Student: The target is a SnoaL-like domain from Actinoalloteichus: MTGRPMWTLPLTLLLAAGTLAGCTGATDAAPDRGGSAESGPGDASESPDDGAAADVAAPAAAYVTAVAEGDLDGLVDAFDPDGEVIDVTRRIAGHDAIRAWADREVIGGSLAVLEVMPTSDGQELLVHWAPAGSDGWQARYRFTFESDRIAVADLQYA

The starting minibinder is: GPIDLERLFEENPEFRAELPEEAIRAMRELVEAVNRGDREAAELLMDRIRALKFENPGDRAFQNAAPELMRMVAKRIREQQQ

Folding the sequences together gives this model.
């Protein structure tokens, strides 16, 4: 048996599923002192010129939330069944291909939205994208929406 | 301007030291294909580099080197379309 032991056998680490939440029961001791938790009702305090930066439309927000939560199913479901990803030059079409791509290349990464720009058929986000194991980079994600789903996610470097 | 893979390695010396020889060869072939404008070859080589990333998920040098090269490639392709 001289076959190379693939030390590169991917560690199928059980999803790190925040199992650390096992101690959540301790939150019962919430202090009464919390009068300082004032979230200002400052929805009117946002400048109109900044509204687009904070206003991620629902289908794109579903993508962003799915990445933040490591939710592969949610990411795939954000797309129309005939939807596609354009990863720089690579076209990835349909839920099965998007799932395989996202499972391999997206889930486990960190995505931060820096700016939101409207487009005629959707939104473009300036983001910082850091896949697992990488320091990341800025990217432009142009989402085309159809029927409250993503028809195209065009992912380019910024 | 044309992609300068040597500069990438100069700025990140661990890439040259830690990357598998096959990865370095694929990166050089990709740079050559892009610089000569051979889009079909470039896309196949980009797919090859992505596959090598998947095959080596714990290789931090490669996880950082491949995206840096892909950024340079995407920029060069965009320049060639203008």
């Amino acid at each position: 048996m001289t076959g190379r032991p693939m030390w590169t056998l991917p560690l199928t680490l059980l999803l790190a599923a925040g199992t650390l939440a096992g101690c959540t029961g301790a939150t019962d001791a919430a202090p009464d002192r919390g009068g300082s938790a004032e979230s200002g009702p400052g929805d009117a305090s946002e400048s109109p010129d900044d509204g687009a930066a904070a206003d991620v439309a629902a289908p794109a927000a579903a993508y962003v939330t799915a990445v933040a939560e490591g939710d592969l199913d949610g990411l795939v479901d954000a797309f129309d069944p005939d939807g596609e990803v354009i990863d720089v030059t690579r076209r990835i079409a349909g839920h099965d291909a998007i799932r395989a791509w996202a499972d391999r290349e997206v889930i486990g990464g960190s995505l931060a939205v820096l700016e939101v720009m409207p487009t005629s058929d959707g939104q473009e986000l300036l983001v910082h994208w850091a896949p697992a194991g990488s320091d990341g980079w800025q990217a432009r994600y142009r989402f085309t929406f159809e029927s409250d789903r993503i028809a195209v996610a065009d992912l380019q470097y910024a | 301007g044309p992609i300068d893979l040597e500069r990438l390695f100069e700025e990140n010396p661990e890439f040259r030291a830690e990357l598998p020889e096959e990865a370095i060869r694929a990166m050089r072939e990709l740079v050559e294909a892009v610089n000569r404008g051979d889009r079909e070859a470039a896309e196949l080589l980009m797919d090859r580099i992505r596959a090598l990333k998947f095959e080596n998920p714990g290789d931090r040098a490669f996880q950082n080197a491949a995206p840096e090269l892909m950024r340079m490639v995407a920029k060069r392709i965009r320049e060639q379309q203008q």

Tutor: Every structure and outcome here comes from computation, not measurement.

Student: Does mutating the binder's Glu55 to Arg, Arg71 to Asn and Ala74 to Pro raise, lower or preserve predicted binding?

Tutor: It lowers it sharply, leaving no reliable pose. Glu55 has no steady contact, but Arg71 and Ala74, in helix 5, rest against the target's Tyr157. Asparagine offers less reach and proline disrupts helices, so either could undermine that patch.

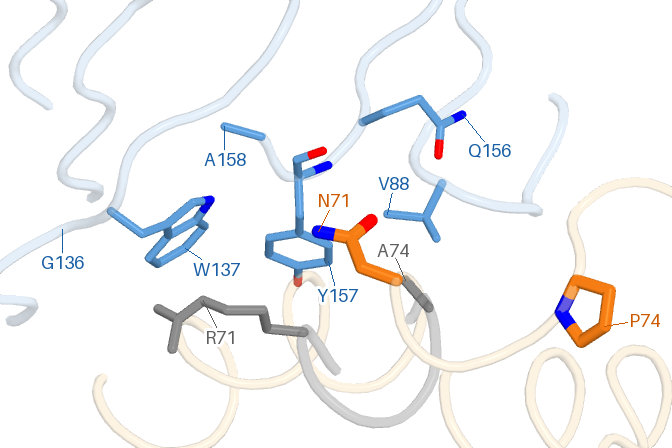
Arg71 to Asn and Ala74 to Pro near target Tyr157, with old side chains gray, new ones orange and target residues blue. Dashes in these pictures mark polar contacts in a single prediction; the discussion ignores those that don't recur across predictions.

Student: Good or bad for binding: Met46 to Leu, Asp59 to Ser and Pro67 to Asn?

Tutor: Very bad, by prediction, with no dependable pose. Met46 only grazes target Thr89, and loop residue Asp59 lacks steady contacts. Pro67 lies against target Trp137, whose aromatic ring may suit polar asparagine less.

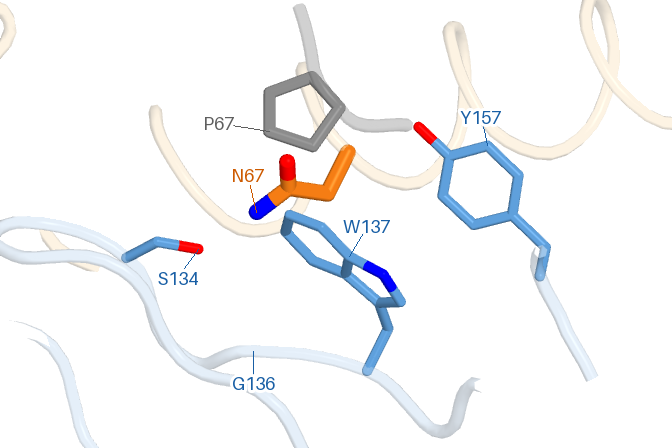
Pro67 to Asn near target Trp137 and Tyr157.

Student: Is Arg60 to His with Gln63 to Ser bad news?

Tutor: Yes, predicted binding suffers badly, and placement becomes uncertain. In helix 5, Arg60 forms a salt bridge with target Asp135 and a hydrogen bond to Gly133's backbone, while Gln63 brushes the same loop. Shorter, mostly uncharged histidine probably cannot substitute.

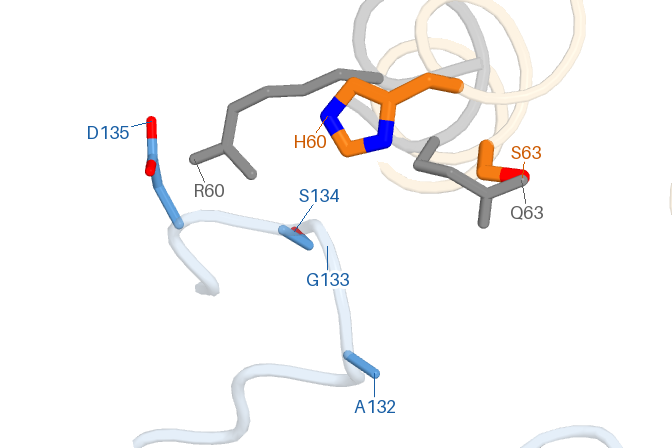
Arg60 to His and Gln63 to Ser near target Gly133 and Asp135.

Student: Which way does binding go with Arg50 to Gln, Phe54 to Tyr and Pro57 to Tyr?

Tutor: Far down, in the prediction. In helix 4, Arg50 leans on target Arg90 despite their like charges, and Phe54 on target Arg104; Pro57 has no steady partner. Glutamine should ease the repulsion, but without a trustworthy pose the loss stays unexplained.

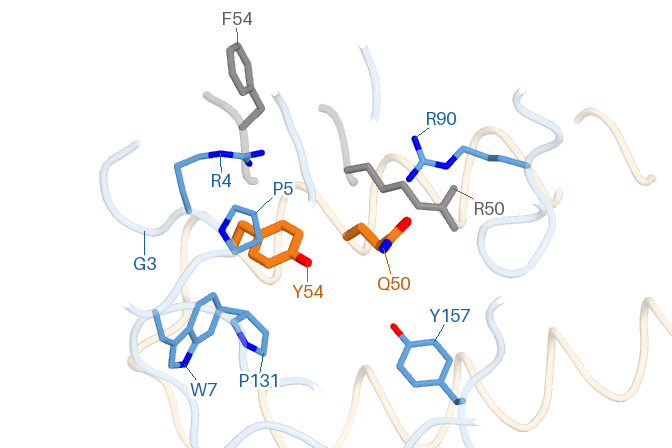
Arg50 to Gln and Phe54 to Tyr, with target Trp7, Arg90 and Pro131.

Student: Good or bad: Asp47 to Ser, Arg50 to Gln and Arg60 to Met?

Tutor: Very bad for predicted binding, again without a reliable pose. Asp47's negative charge beside target Arg90 goes, and methionine cannot keep Arg60's salt bridge. Arg50 to Gln also recurs, so blame is hard to assign.

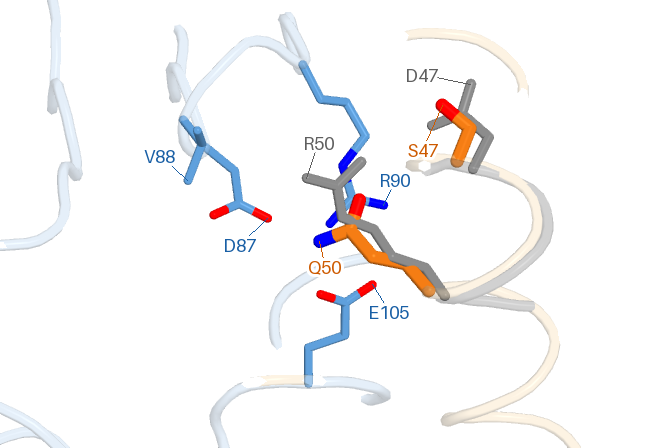
Arg50 to Gln and Asp47 to Ser near target Asp87 and Arg90.

Student: Are Ala23 to Gln, Arg48 to Glu and Pro57 to Lys bad news?

Tutor: No, good news: predicted binding rises, and this becomes the incumbent. Positions 23 and 48 have no steady contact before or after, while Lys57, in a loop, now grazes target Arg104 and Gly133. The binder shifts, and Arg50 gains a hydrogen bond to target Asp87's backbone. The benefit may therefore be indirect.

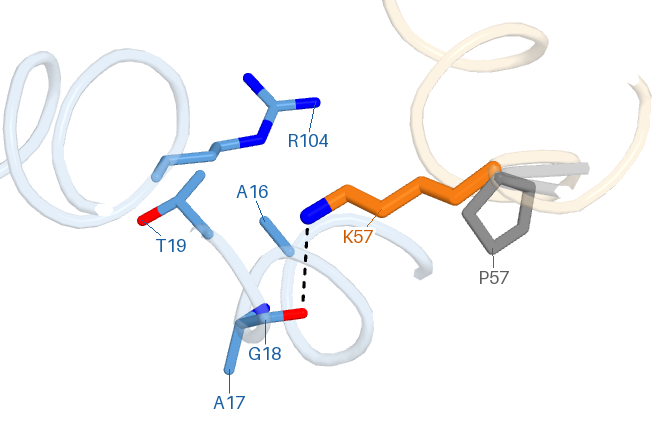
Pro57 to Lys, with target Arg104 and Ala16 through Thr19.

Student: Do Ala26 to Leu, Arg39 to Leu and Pro67 to Tyr raise, lower or preserve binding?

Tutor: They lower it greatly, in the model. Neither leucine finds a steady partner. Tyr67 keeps target Trp137 and adds Trp7 and Tyr157, and Asn64 also reaches Trp7, but the shifted binder loses Arg50's bond to Asp87. The bulky ring may displace a better fit.

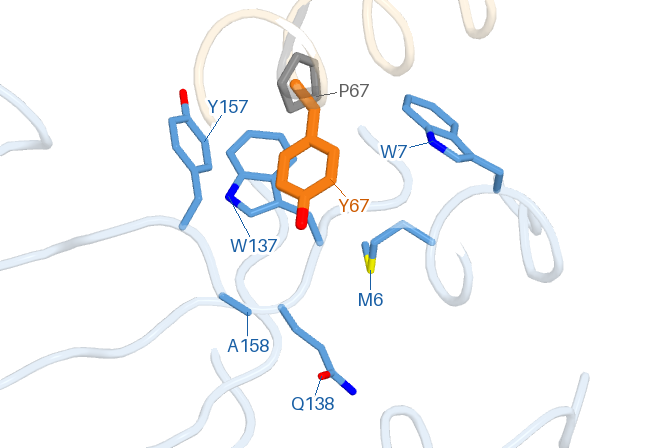
Pro67 to Tyr among target Trp7, Trp137 and Tyr157.

Student: Good or bad: Arg50 to His, Asn64 to Tyr and Arg71 to Lys?

Tutor: Predicted to be very bad, with no convincing placement. All change interface residues: Arg50 bonds to target Asp87, Arg71 lies on Tyr157, and Asn64 hydrogen-bonds to Ser134 and Asp135. Tyrosine is unlikely to reproduce that compact amide's geometry.

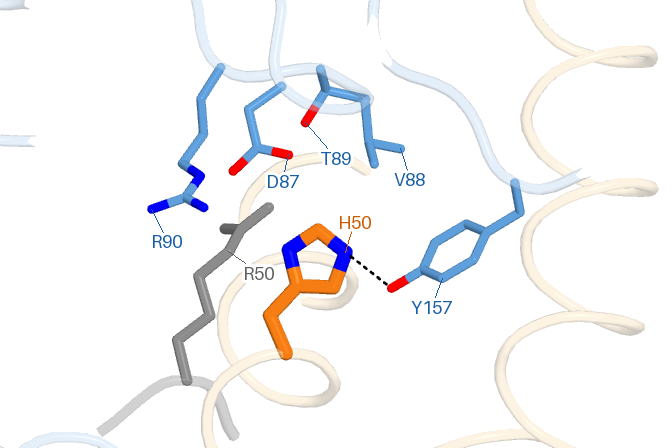
Arg50 to His, with target Asp87 and Arg90.

Student: Do Glu55 to Gln, Gln63 to Ser and Asn64 to Arg spell trouble?

Tutor: Yes, predicted binding drops steeply and the pose is unresolved. Glu55 lacks steady contacts, but Gln63 now nestles against target Gly133 and Ser134. Serine may be too short for that, and arginine too long for Asn64's hydrogen bonds.

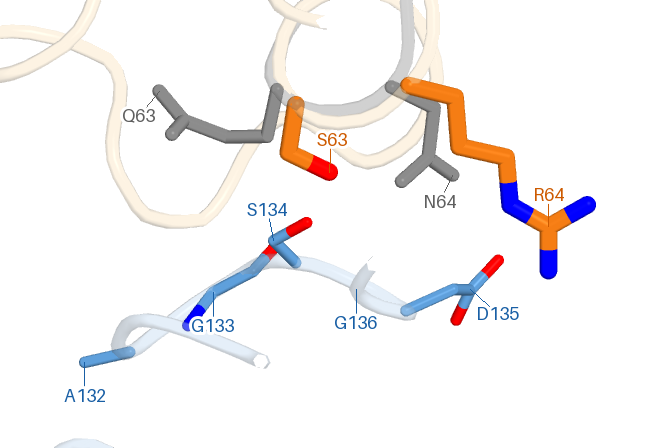
Gln63 to Ser and Asn64 to Arg beside the target's Ala132 to Gly136 loop.

Student: What happens to binding with Glu55 to Thr and Gln63 to Asn?

Tutor: It is predicted to fall heavily, with no reliable pose. Asparagine keeps the amide but may not reach target Gly133 and Ser134. Threonine could also unsettle helix 4.

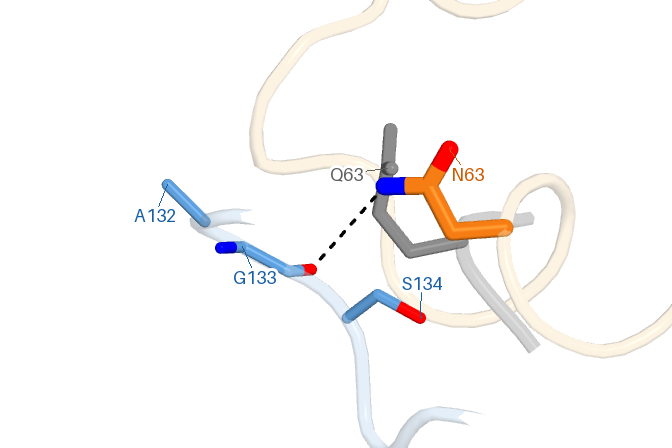
Gln63 to Asn, with target Ala132, Gly133 and Ser134.

Student: Good or bad: Glu48 to Val and Gln63 to His?

Tutor: Very bad, the model says, and placement is again uncertain. Histidine's rigid ring may fit the target's Gly133 loop poorly. Glu48 has no steady contact here, though valine could weaken its helix.

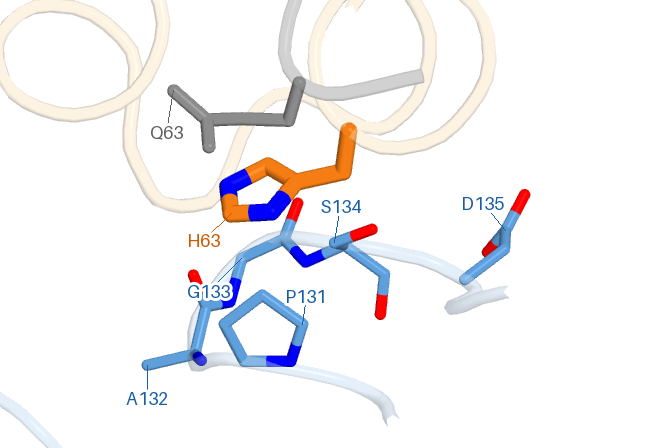
Gln63 to His near target Gly133 and Ser134.

Student: Is Lys53 to Arg with Phe54 to Leu bad news?

Tutor: No, predicted binding improves, giving a new incumbent. The pose shifts, and position 53 trades a faint touch on target Trp137 for packing on Pro131. Leu54 keeps Arg104 and adds Glu105, perhaps fitting their side-chain carbons better than a ring. Either mutation could be responsible.

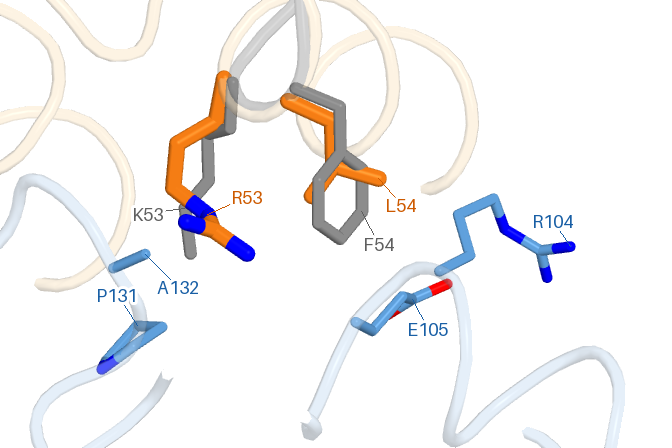
Phe54 to Leu and Lys53 to Arg near target Arg104, Glu105 and Pro131.

Student: Do Asp47 to Phe, Leu54 to Ile and Gln63 to Pro raise, lower or preserve binding?

Tutor: They lower predicted binding severely, and the binder sits differently. Phe47 settles on target Asp87 and Arg90, but Ile54 leaves Arg104 and Glu105 for Pro131. Pro63 loses the Gly133 loop and may distort helix 5.

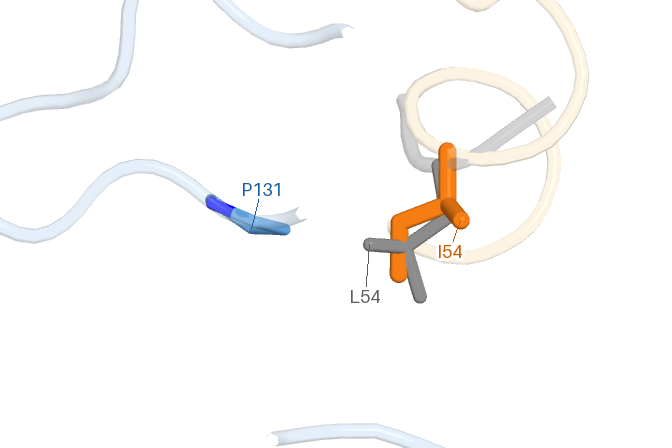
Leu54 to Ile beside target Pro131.

Student: Good or bad: Gln63 to Leu, Pro67 to Trp and Glu68 to Val?

Tutor: Very bad, as computed. Leu63 retains target Gly133 and Ser134, Trp67 adds Tyr157 to Trp137, and position 68 still has no steady partner. These contacts don't explain the drop, though tryptophan's bulk may drive the accompanying shift.

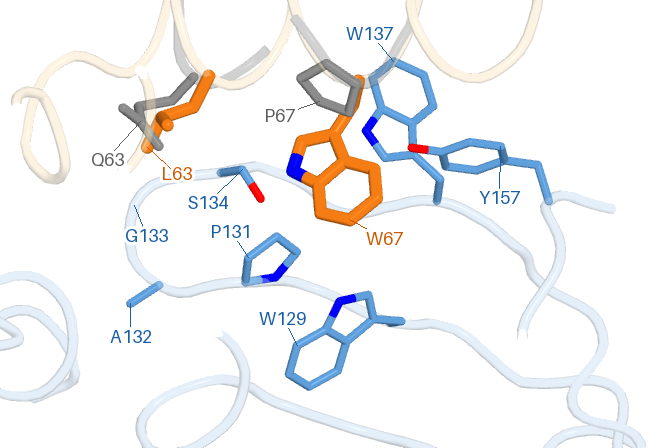
Pro67 to Trp and Gln63 to Leu near target Ser134, Trp137 and Tyr157.

Student: Are Pro20 to Ser, Glu32 to Asp and Met46 to Leu bad news?

Tutor: No, predicted binding rises, and this design takes over as incumbent. Positions 20 and 32 remain without steady contacts, while Leu46 turns a light touch on target Val88 into hydrophobic packing. As the binder shifts, Ile77 leaves target Thr89, but helix 3 engages: Gln23 lies against target Leu14 and hydrogen-bonds to its backbone, and Leu30 meets Trp7. That broader grip may explain the gain.

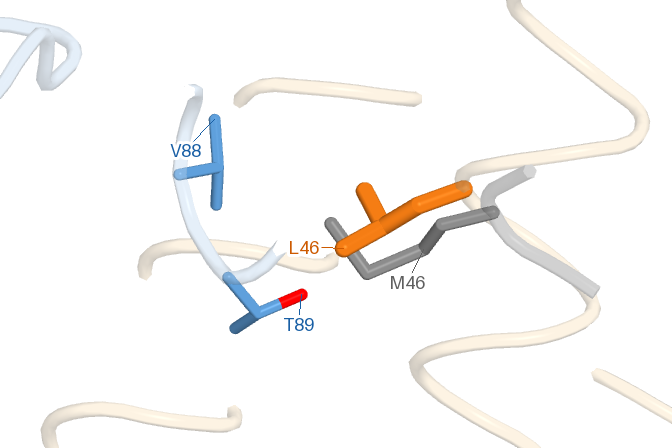
Met46 to Leu beside target Val88 and Thr89.

Student: Which way do Arg36 to Phe and Leu54 to Arg move binding?

Tutor: Sharply down, by prediction. Position 36 has no steady contact either way. Arg54 replaces packing on target Glu105 with a salt bridge and lies against Arg104, but repulsion from Arg104 and Arg90 may outweigh that.

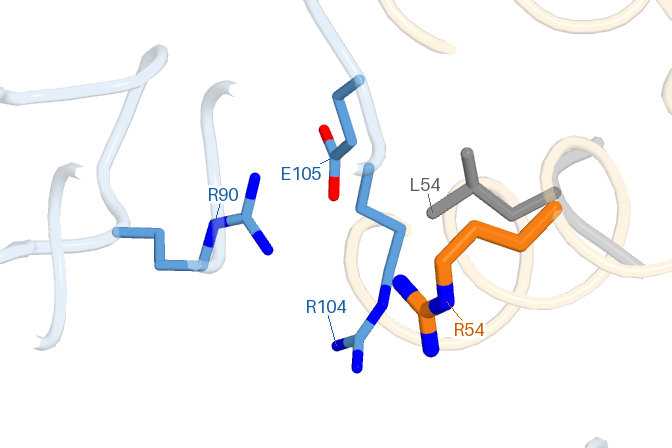
Leu54 to Arg among target Arg90, Arg104 and Glu105.

Student: Good or bad: Ala26 to Leu and Pro67 to Tyr?

Tutor: Very bad for modelled binding. Tyr67 keeps target Trp137, adds Pro131 and Tyr157, and hydrogen-bonds to Trp129. But the binder shifts: position 26 loses its touch on target Leu11, Gln23 leaves Leu14, and Leu30 leaves Trp7. Either larger side chain might pry helix 3 away.

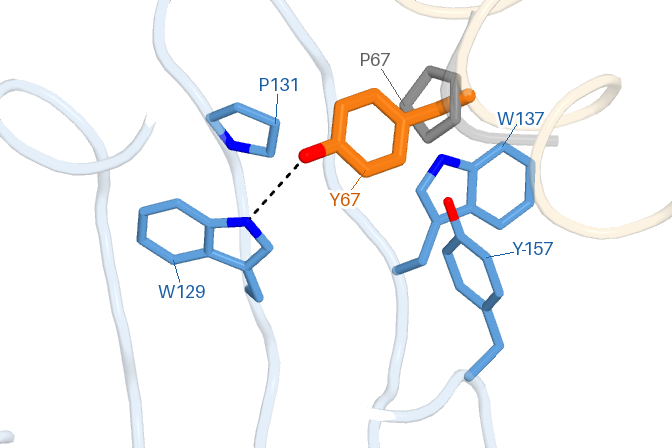
Pro67 to Tyr among target Trp129, Pro131, Trp137 and Tyr157.

Student: Which design is best overall?

Tutor: The incumbent carrying Ser20, Gln23, Asp32, Leu46, Glu48, Arg53, Leu54 and Lys57. It is predicted to bind far better than the start, with a confidently modelled interface: GPIDLERLFEENPEFRAELSEEQIRAMRELVDAVNRGDREAAELLLDEIRALRLENKGDRAFQNAAPELMRMVAKRIREQQQ

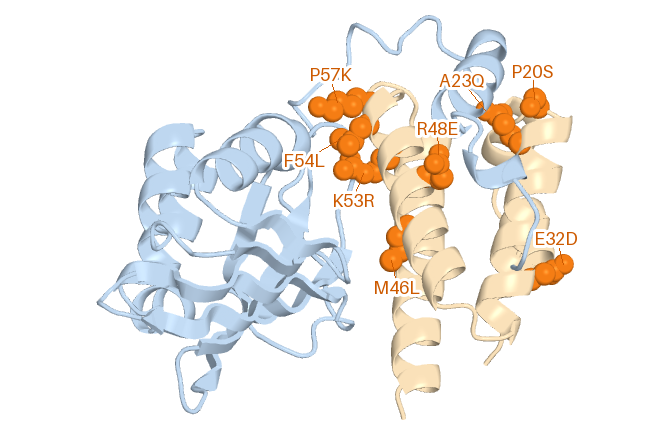
The final complex, target pale blue and binder pale orange, with side chains changed from the start as orange spheres.

Student: What does this target want from a binder?

Tutor: The predictions favor modest hydrophobic side chains: binder Leu46 on target Val88, Leu54 on Glu105, Leu30 and Leu44 on Trp7, and Leu52 on Leu15. Compact Pro67 suits Trp137, while Met70, Arg71 and Ala74 cover Tyr157.

They also favor polar side chains with the reach for specific partners. Binder Arg50 and Arg60 form salt bridges with target Asp87 and Asp135, and Gln23, Glu48 and Lys57 hydrogen-bond to the backbones of target Leu14, Thr12 and Arg104. Gln63 fits against Gly133 and Ser134.

They disfavor large aromatics at binder position 67, positive charge at 54, proline at 63 or 74, and replacing Arg50, Arg60, Gln63 or Asn64. Mutations always come in groups here, so each preference is an inference, but added local contacts repeatedly fail to improve the predicted fit as a whole.